Biochemist: The residue that stands out at this site is the glycine at the very tip of the target's tail. What protein does it belong to?

Structural biologist: The molybdopterin synthase sulfur carrier subunit, which carries sulfur on that glycine for molybdenum cofactor synthesis. Our binder is a nanobody. All the structures and outcomes we discuss come from computer models, and none has been checked in the laboratory.

Biochemist: The target sequence is MVTIRYFGPFRDLTKTTEEEVPGGQTVRDLLGLLEERHGEIFSPSEQPVPVAGRLILLVNGRHVQHLDGLDTYLSDQDVLSVFPLLGGG

The starting nanobody, numbered sequentially rather than by an antibody scheme, is EVQLQASGGGFVQPGGSLRLSCAASGSLSGVNMIGWFRQAPGKEREFVSAISLNPSSESYYADSVKGRFTISRDNSKNTVYLQMNSLRAEDTATYYCAPMPALSNEKLPDYWGQGTQVTVSS

How does it sit on the target?

Structural biologist: Its framework residues F37, F47 and Y60 cover a hydrophobic patch that includes the target's F7, L58 and F83. Its CDR3 loop runs along the target's R62, H63, Q65 and H66. Each round mutates the nanobody and is compared with the baseline, the best design so far.

Biochemist: We begin in CDR3 with M100Y, N105R and K107S.

Structural biologist: That variant is far inferior by the score. M100 normally rests on the target's L58 and F83, N105 grazes Q65, and K107 forms a salt bridge with D68. The variant has no reliable pose. A rigid tyrosine may fit poorly where flexible methionine sits, but the mutations cannot be judged separately.

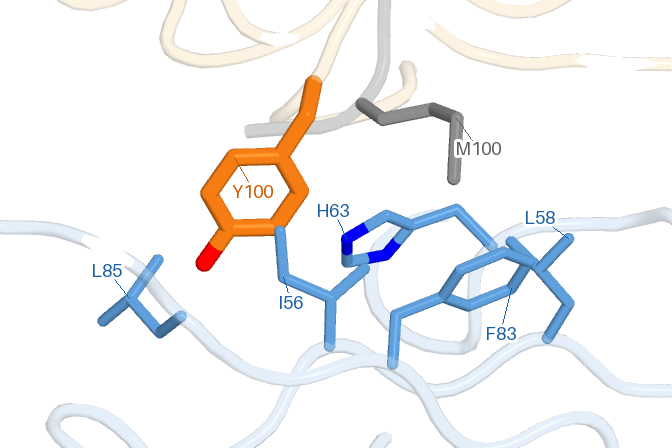
M100Y laid onto the earlier pose near I56, L58, H63, F83 and L85, with the old side chain gray, the new one orange and target residues blue. In every panel, a dashed line is a polar contact in that particular model; the text goes by what most predictions agree on, which may be fewer bonds.

Biochemist: What about removing a charge from CDR3 with D110Q?

Structural biologist: The score is about level, so the baseline stays. Aspartate pairs with the target's R62 and lies against H66. Glutamine gives up the salt bridge but keeps the H66 contact and adds a hydrogen bond to it, which may compensate.

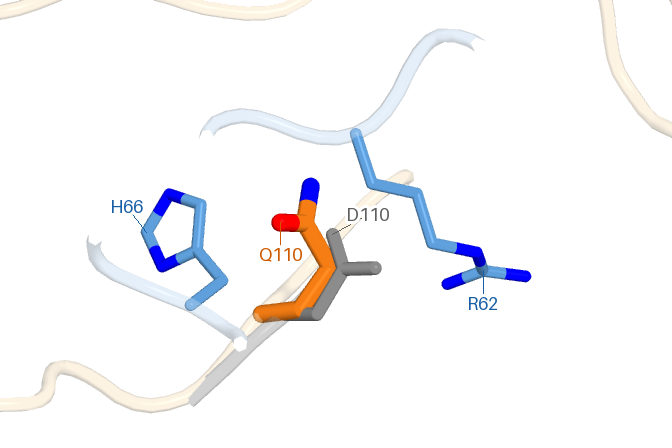
D110Q beside the target's R62 and H66.

Biochemist: And K107R, which keeps its charge?

Structural biologist: It is essentially tied with the baseline and is not kept. Like lysine, arginine lies against the target's H66 and L67 and pairs with D68. It adds hydrogen bonds to the backbone of H66 and L67, and the binder's N54 meets the target's L86, yet these extra contacts bring no predicted advantage.

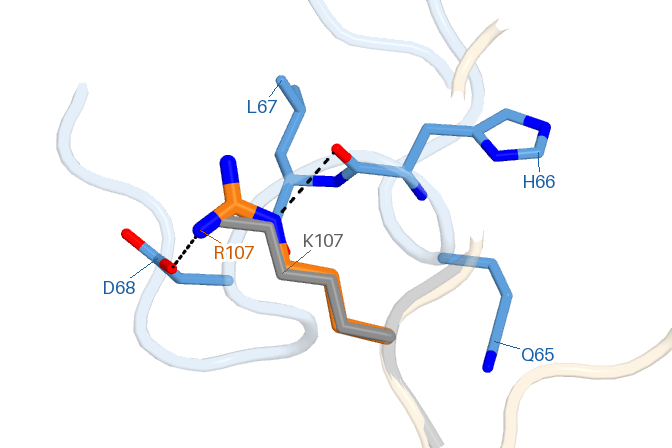
K107R with the target's Q65, H66, L67 and D68.

Biochemist: Suppose S104Y, L108R and P109K go in together.

Structural biologist: By the score they are greatly inferior. In the baseline, these CDR3 positions hydrogen-bond to the target's Q65 and H66, largely through their backbone, and L108 also leans on Q65. The variant cannot be placed with confidence. Bulk and positive charge may disturb this stretch of loop, though no one mutation is singled out.

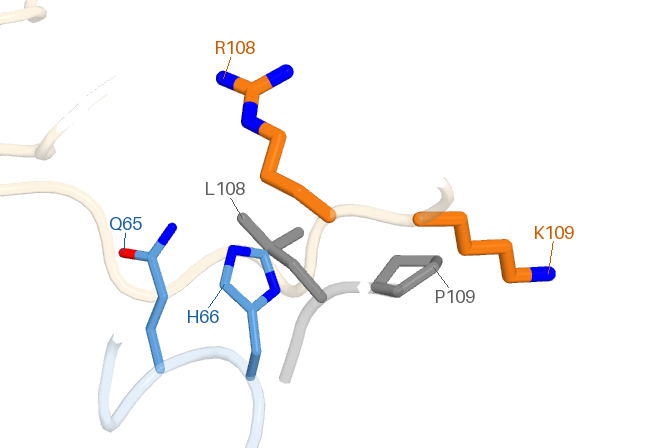
L108R and P109K near the target's Q65 and H66.

Biochemist: How do smaller residues fare, with P101G, L103A and K107S?

Structural biologist: This design is superior by the score, and all three mutations enter the baseline. P101's backbone hydrogen bond to the target's H63, L103's contacts with A52 and L70, and K107's salt bridge with D68 all disappear. G101 only brushes I56, A103 has no stable partner, and S107 skims Q65.

Their neighbors adjust: the binder's M100 now hydrogen-bonds to H63 through its backbone and L108 settles against H63, while S104 loses its backbone bond to Q65. A trimmed, more flexible loop may seat better, but the credit belongs to the set.

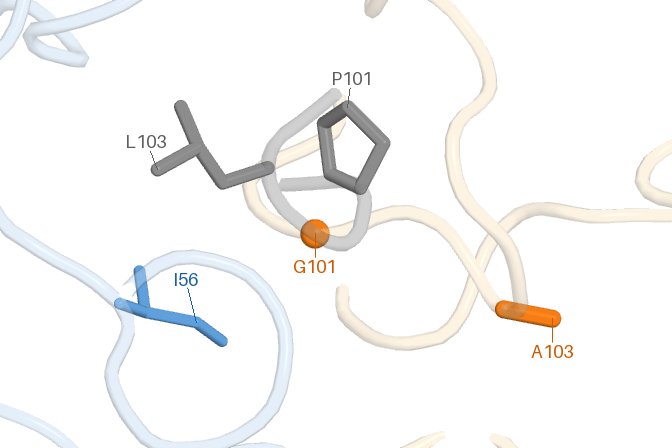
L103A and P101G near the target's I56, with the old binder laid onto the new pose.

Biochemist: From there, what do M100L, G101L and P109Q do?

Structural biologist: They make the design far inferior by the score. M100 touches the target's F83 and H63 in the baseline, whereas G101 and P109 make only glancing contacts. No dependable pose emerges to compare. Leucine could crowd the room glycine leaves, and losing proline could loosen the loop.

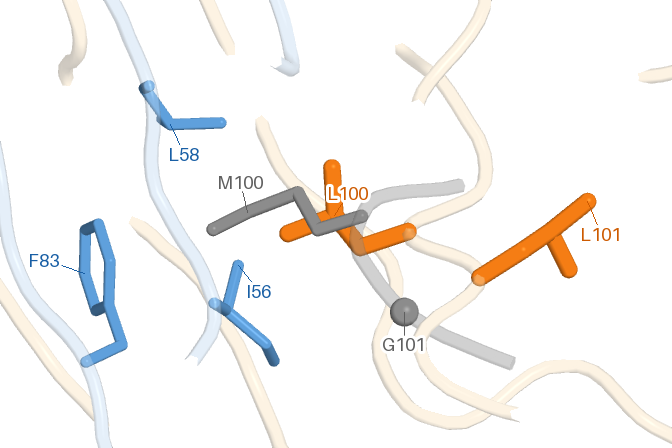
M100L and G101L laid onto the earlier pose by the target's I56, L58 and F83.

Biochemist: Take one mutation in each CDR: N32T, S52I and A102D.

Structural biologist: The combination is inferior by the score. The original residues hardly reach the target's tail at L85 and L86. T32 now hydrogen-bonds to the L85 backbone and contacts L86, I52 meets G87, and D102 stays marginal. The binder's M100 loses its bond to H63, and a charge near the greasy L85 may be unwelcome, but the cause is unresolved.

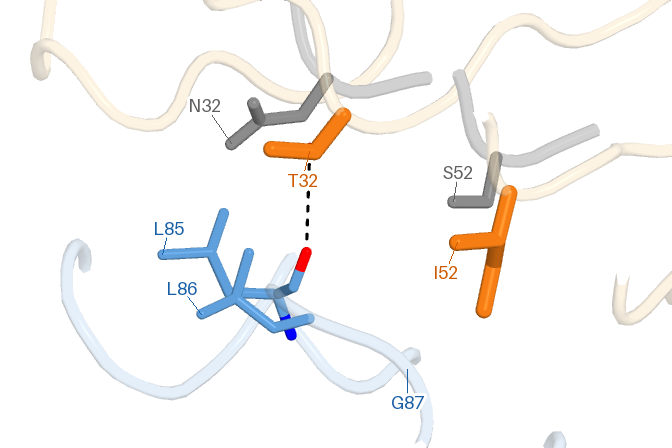
N32T and S52I beside the target's L85, L86 and G87.

Biochemist: What happens with P109K alone?

Structural biologist: The score rates it inferior. Proline and lysine both merely graze the target's H66, so contacts do not explain it. I would infer that proline's ring helps set the shape of CDR3.

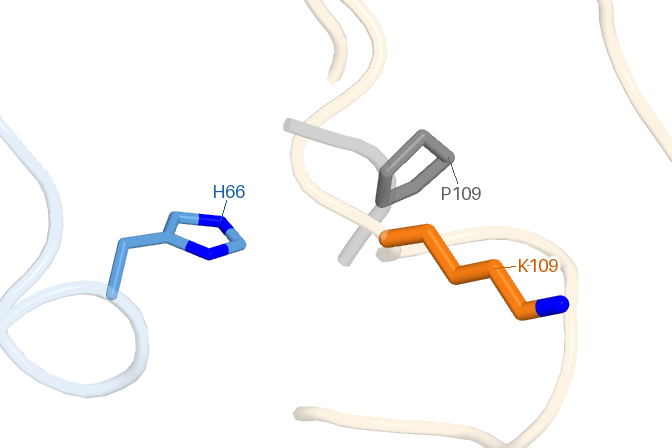
P109K next to the target's H66.

Biochemist: And L108R by itself?

Structural biologist: It is inferior by a wide margin. The binder's leucine lies against the target's H63, with its backbone bonded to Q65 and H66. With arginine, the model finds no convincing pose. A long, charged side chain probably suits this spot poorly, perhaps more so with the target's R62 in the neighborhood.

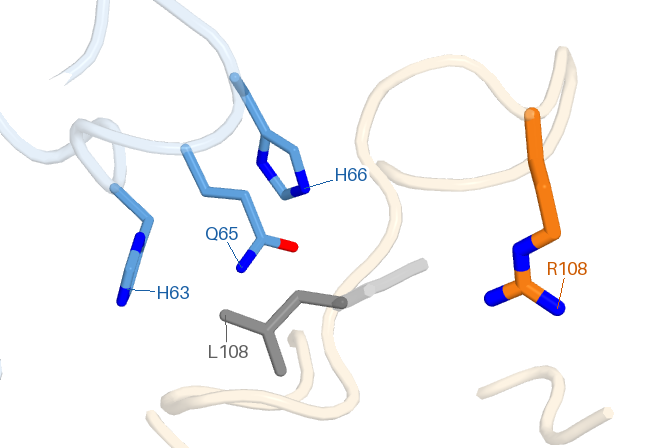
L108R laid onto the earlier pose with the target's H63, Q65 and H66.

Biochemist: Over in CDR2, how does S52H compare?

Structural biologist: It is neither superior nor inferior by the score, so serine stays. Serine scarcely reaches the target's L86. Histidine contacts L86 and G87 and hydrogen-bonds to the backbone of P84 and G87. A glycine-rich tail is likely to be mobile, so holding it may cost as much as it returns.

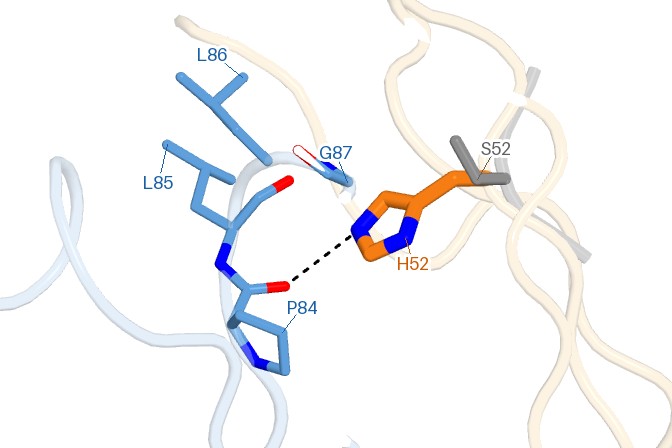
S52H against the target's P84, L85, L86 and G87.

Biochemist: Next come M33I in CDR1, with M100G and E106L in CDR3.

Structural biologist: The result is much inferior by the score. The binder's methionines cover the target's I56 and F83, while E106 only skirts Q65. The variant's pose is too uncertain to read. Shortening one methionine and stripping away the other side chain plausibly leaves a gap over the hydrophobic patch, although E106L could contribute.

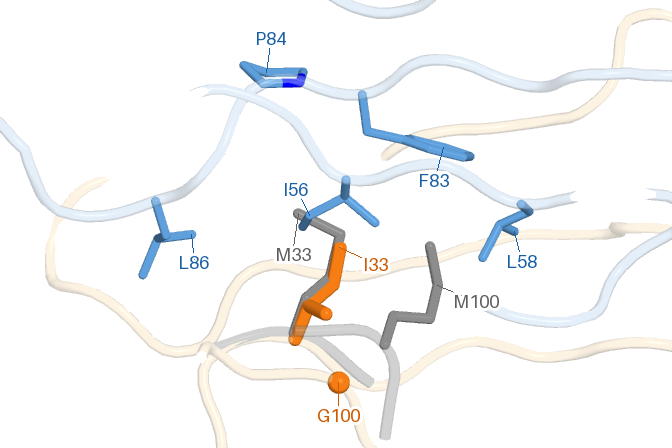
M33I and M100G laid onto the earlier pose near the target's I56, L58, F83, P84 and L86.

Biochemist: Consider N32L, a hydrophobic residue facing the tail's leucines.

Structural biologist: That design comes out inferior by the score. Leucine does nestle against the target's L85, which asparagine only brushes, but the binder's M100 loses its backbone bond to H63. A local gain in CDR1 may come at the expense of how CDR3 sits.

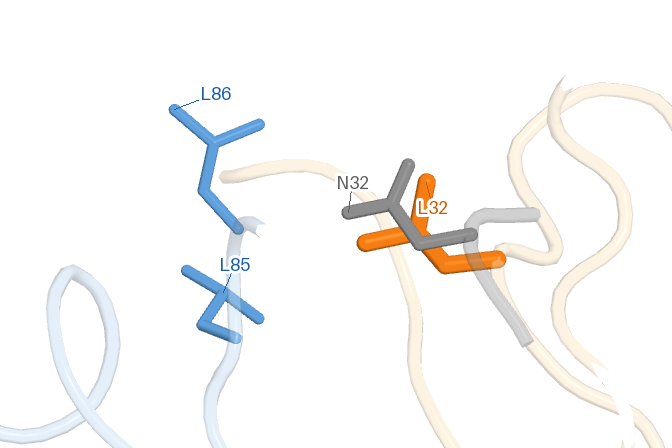
N32L beside the target's L85 and L86.

Biochemist: What about a negative charge, with P109D?

Structural biologist: By the score it is far inferior. Proline has only a faint contact with the target's H66, yet aspartate leaves no trustworthy pose. Since both charges do worse here, the loss of the ring is a plausible common cause.

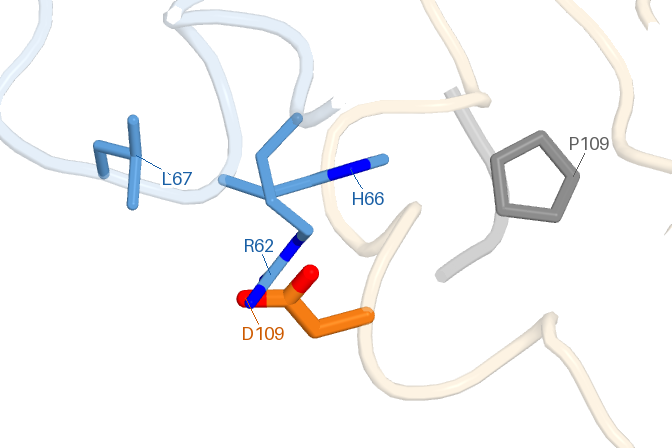
P109D laid onto the earlier pose near the target's R62, H66 and L67.

Biochemist: How does the set N32L, S107T and P109Y do?

Structural biologist: It is heavily inferior by the score. The original residues lightly touch the target's tail, Q65 and H66 respectively, and the variant yields no clear pose. N32L already does worse alone, and proline is lost again, so we learn little about threonine.

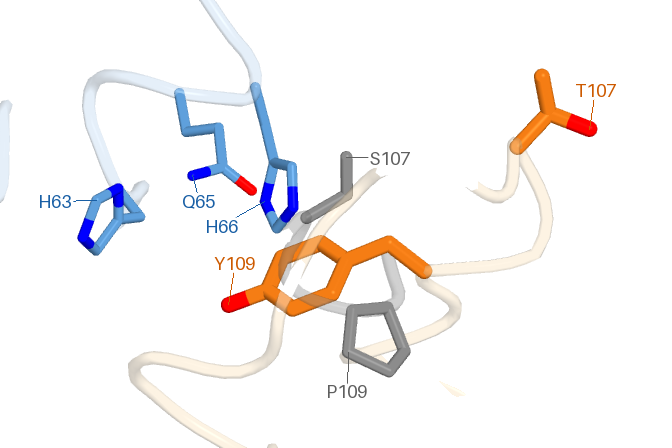
P109Y and S107T laid onto the earlier pose by the target's H63, Q65 and H66.

Biochemist: Could an aromatic ring go at position 110, with D110Y?

Structural biologist: The score puts it far below the baseline. Aspartate here forms a salt bridge with the target's R62 and a hydrogen bond with H66. Tyrosine holds no lasting contact, and the pose shifts. Glutamine is tolerated in the starting design, so ring bulk or the lost H66 contact is a likelier cause than charge alone.

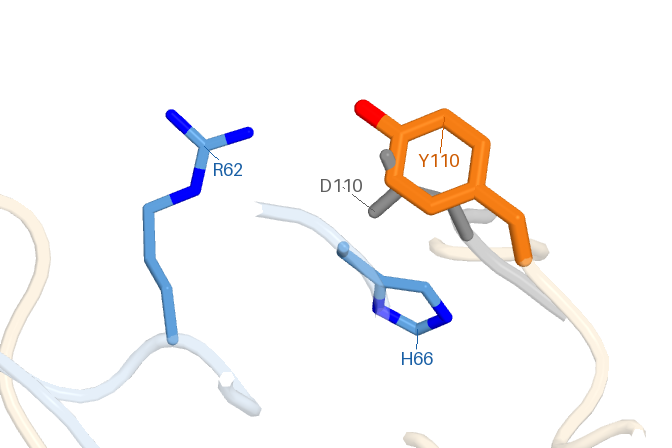
D110Y with the target's R62 and H66.

Biochemist: What of N54R in CDR2, together with E106L and L108M?

Structural biologist: Together they are inferior by the score. Position 54 trades a faint contact with the target's L86 for one with G87, and L106 drifts clear of Q65. M108 keeps the backbone bond to H66 but leans on Q65 instead of H63, and the binder's M100 loses its H63 bond too. That retreat from H63 may matter, though no mutation is isolated.

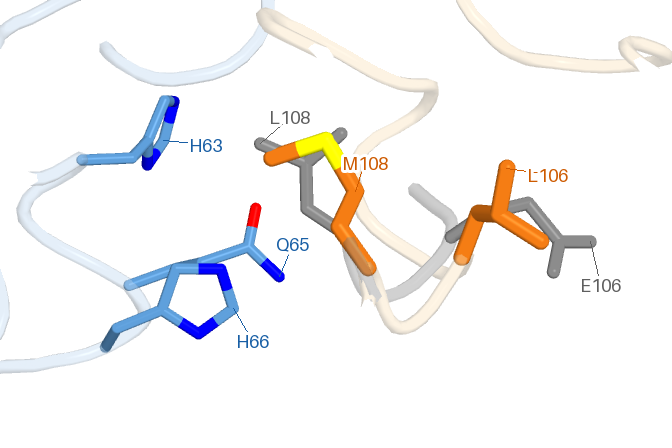
L108M and E106L near the target's H63, Q65 and H66.

Biochemist: And G101T in CDR3?

Structural biologist: Threonine is inferior to glycine by the score. Where glycine skims the target's I56, T101 takes over the backbone bond to H63 from the binder's M100. The binder's M33 moves from I56 to F83, and N105 replaces L108 in bonding to Q65. A branched residue seems to rearrange the interface less favorably.

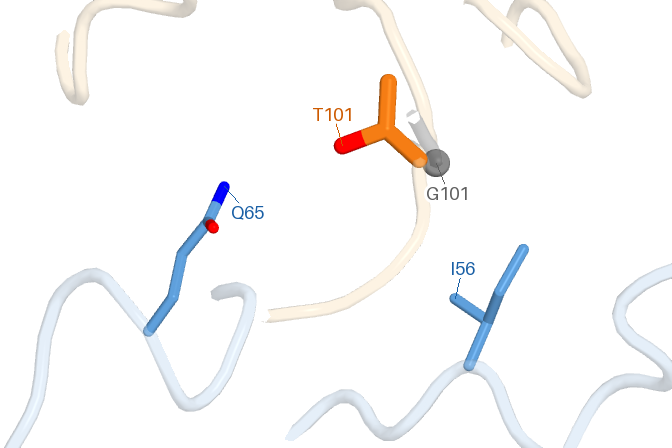
G101T with the target's I56 and Q65.

Biochemist: What does S107N do in the same loop?

Structural biologist: It is superior by the score and joins the baseline. Serine grazes the target's Q65, while asparagine has no persistent contact, so the benefit looks indirect, perhaps through loop shape. The binder's M100 now lies against the target's I56 and H63, and framework E44 meets N60. The backbone bonds from M100 to H63 and from L108 to Q65 are lost, so neither appears essential.

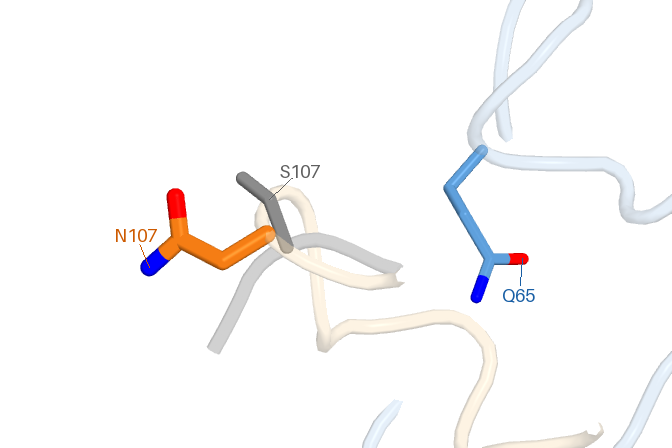
S107N near the target's Q65.

Biochemist: How does L108R behave on this baseline?

Structural biologist: Again it is far inferior by the score. Leucine sits against the target's H63 and H66, with a backbone bond to H66, whereas arginine has no stable contact. The binder's S104 and E106 reach H66 instead, M100 leaves H63, and framework D63 approaches the target's like-charged E18. Leucine appears to anchor the loop on the histidines.

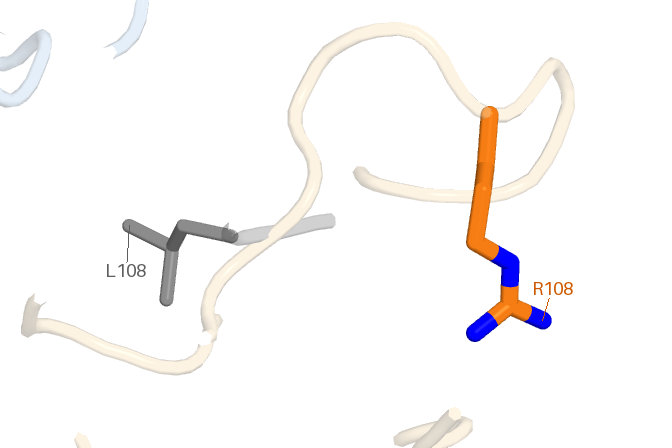
L108R, with the old binder laid onto the new pose and no target residue close enough to draw.

Biochemist: Which design is best overall?

Structural biologist: The one carrying P101G, L103A and K107N relative to the start. It is far superior to the starting design by the score, and its predicted interface is moderately confident. In its model, the backbone at A103 and S104 also hydrogen-bonds to that of the target's A52.

Its sequence is EVQLQASGGGFVQPGGSLRLSCAASGSLSGVNMIGWFRQAPGKEREFVSAISLNPSSESYYADSVKGRFTISRDNSKNTVYLQMNSLRAEDTATYYCAPMGAASNENLPDYWGQGTQVTVSS

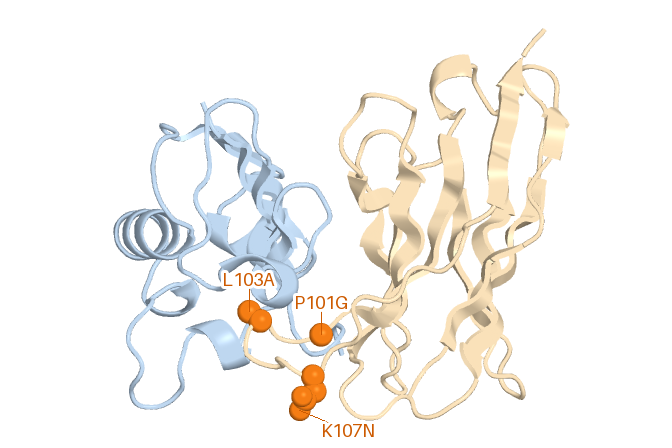
The whole final complex, with the target pale blue, the binder pale orange and side chains that differ from the start as orange spheres.

Biochemist: So what does this target want from a binder?

Structural biologist: The predictions favor hydrophobic cover for the target's F7, I56, L58 and F83. The binder supplies it with methionines at 33 and 100 and aromatics at 37, 47 and 60, though none of these is varied alone. Its D63 pairs with the target's R11.

Along the target's R62 to H66, they favor leucine at binder position 108, proline at 109, and aspartate or possibly glutamine at 110. Earlier in CDR3, they favor glycine at 101, alanine at 103 as part of the trimmed loop, and asparagine at 107, apparently for the shape these allow.

They argue against arginine at 108, either charge at 109, tyrosine at 110, threonine at 101 and leucine at 32. Extra contacts with the target's tail bring no predicted gain in these rounds, so the seating of CDR3 looks more important than added touchpoints at the edge.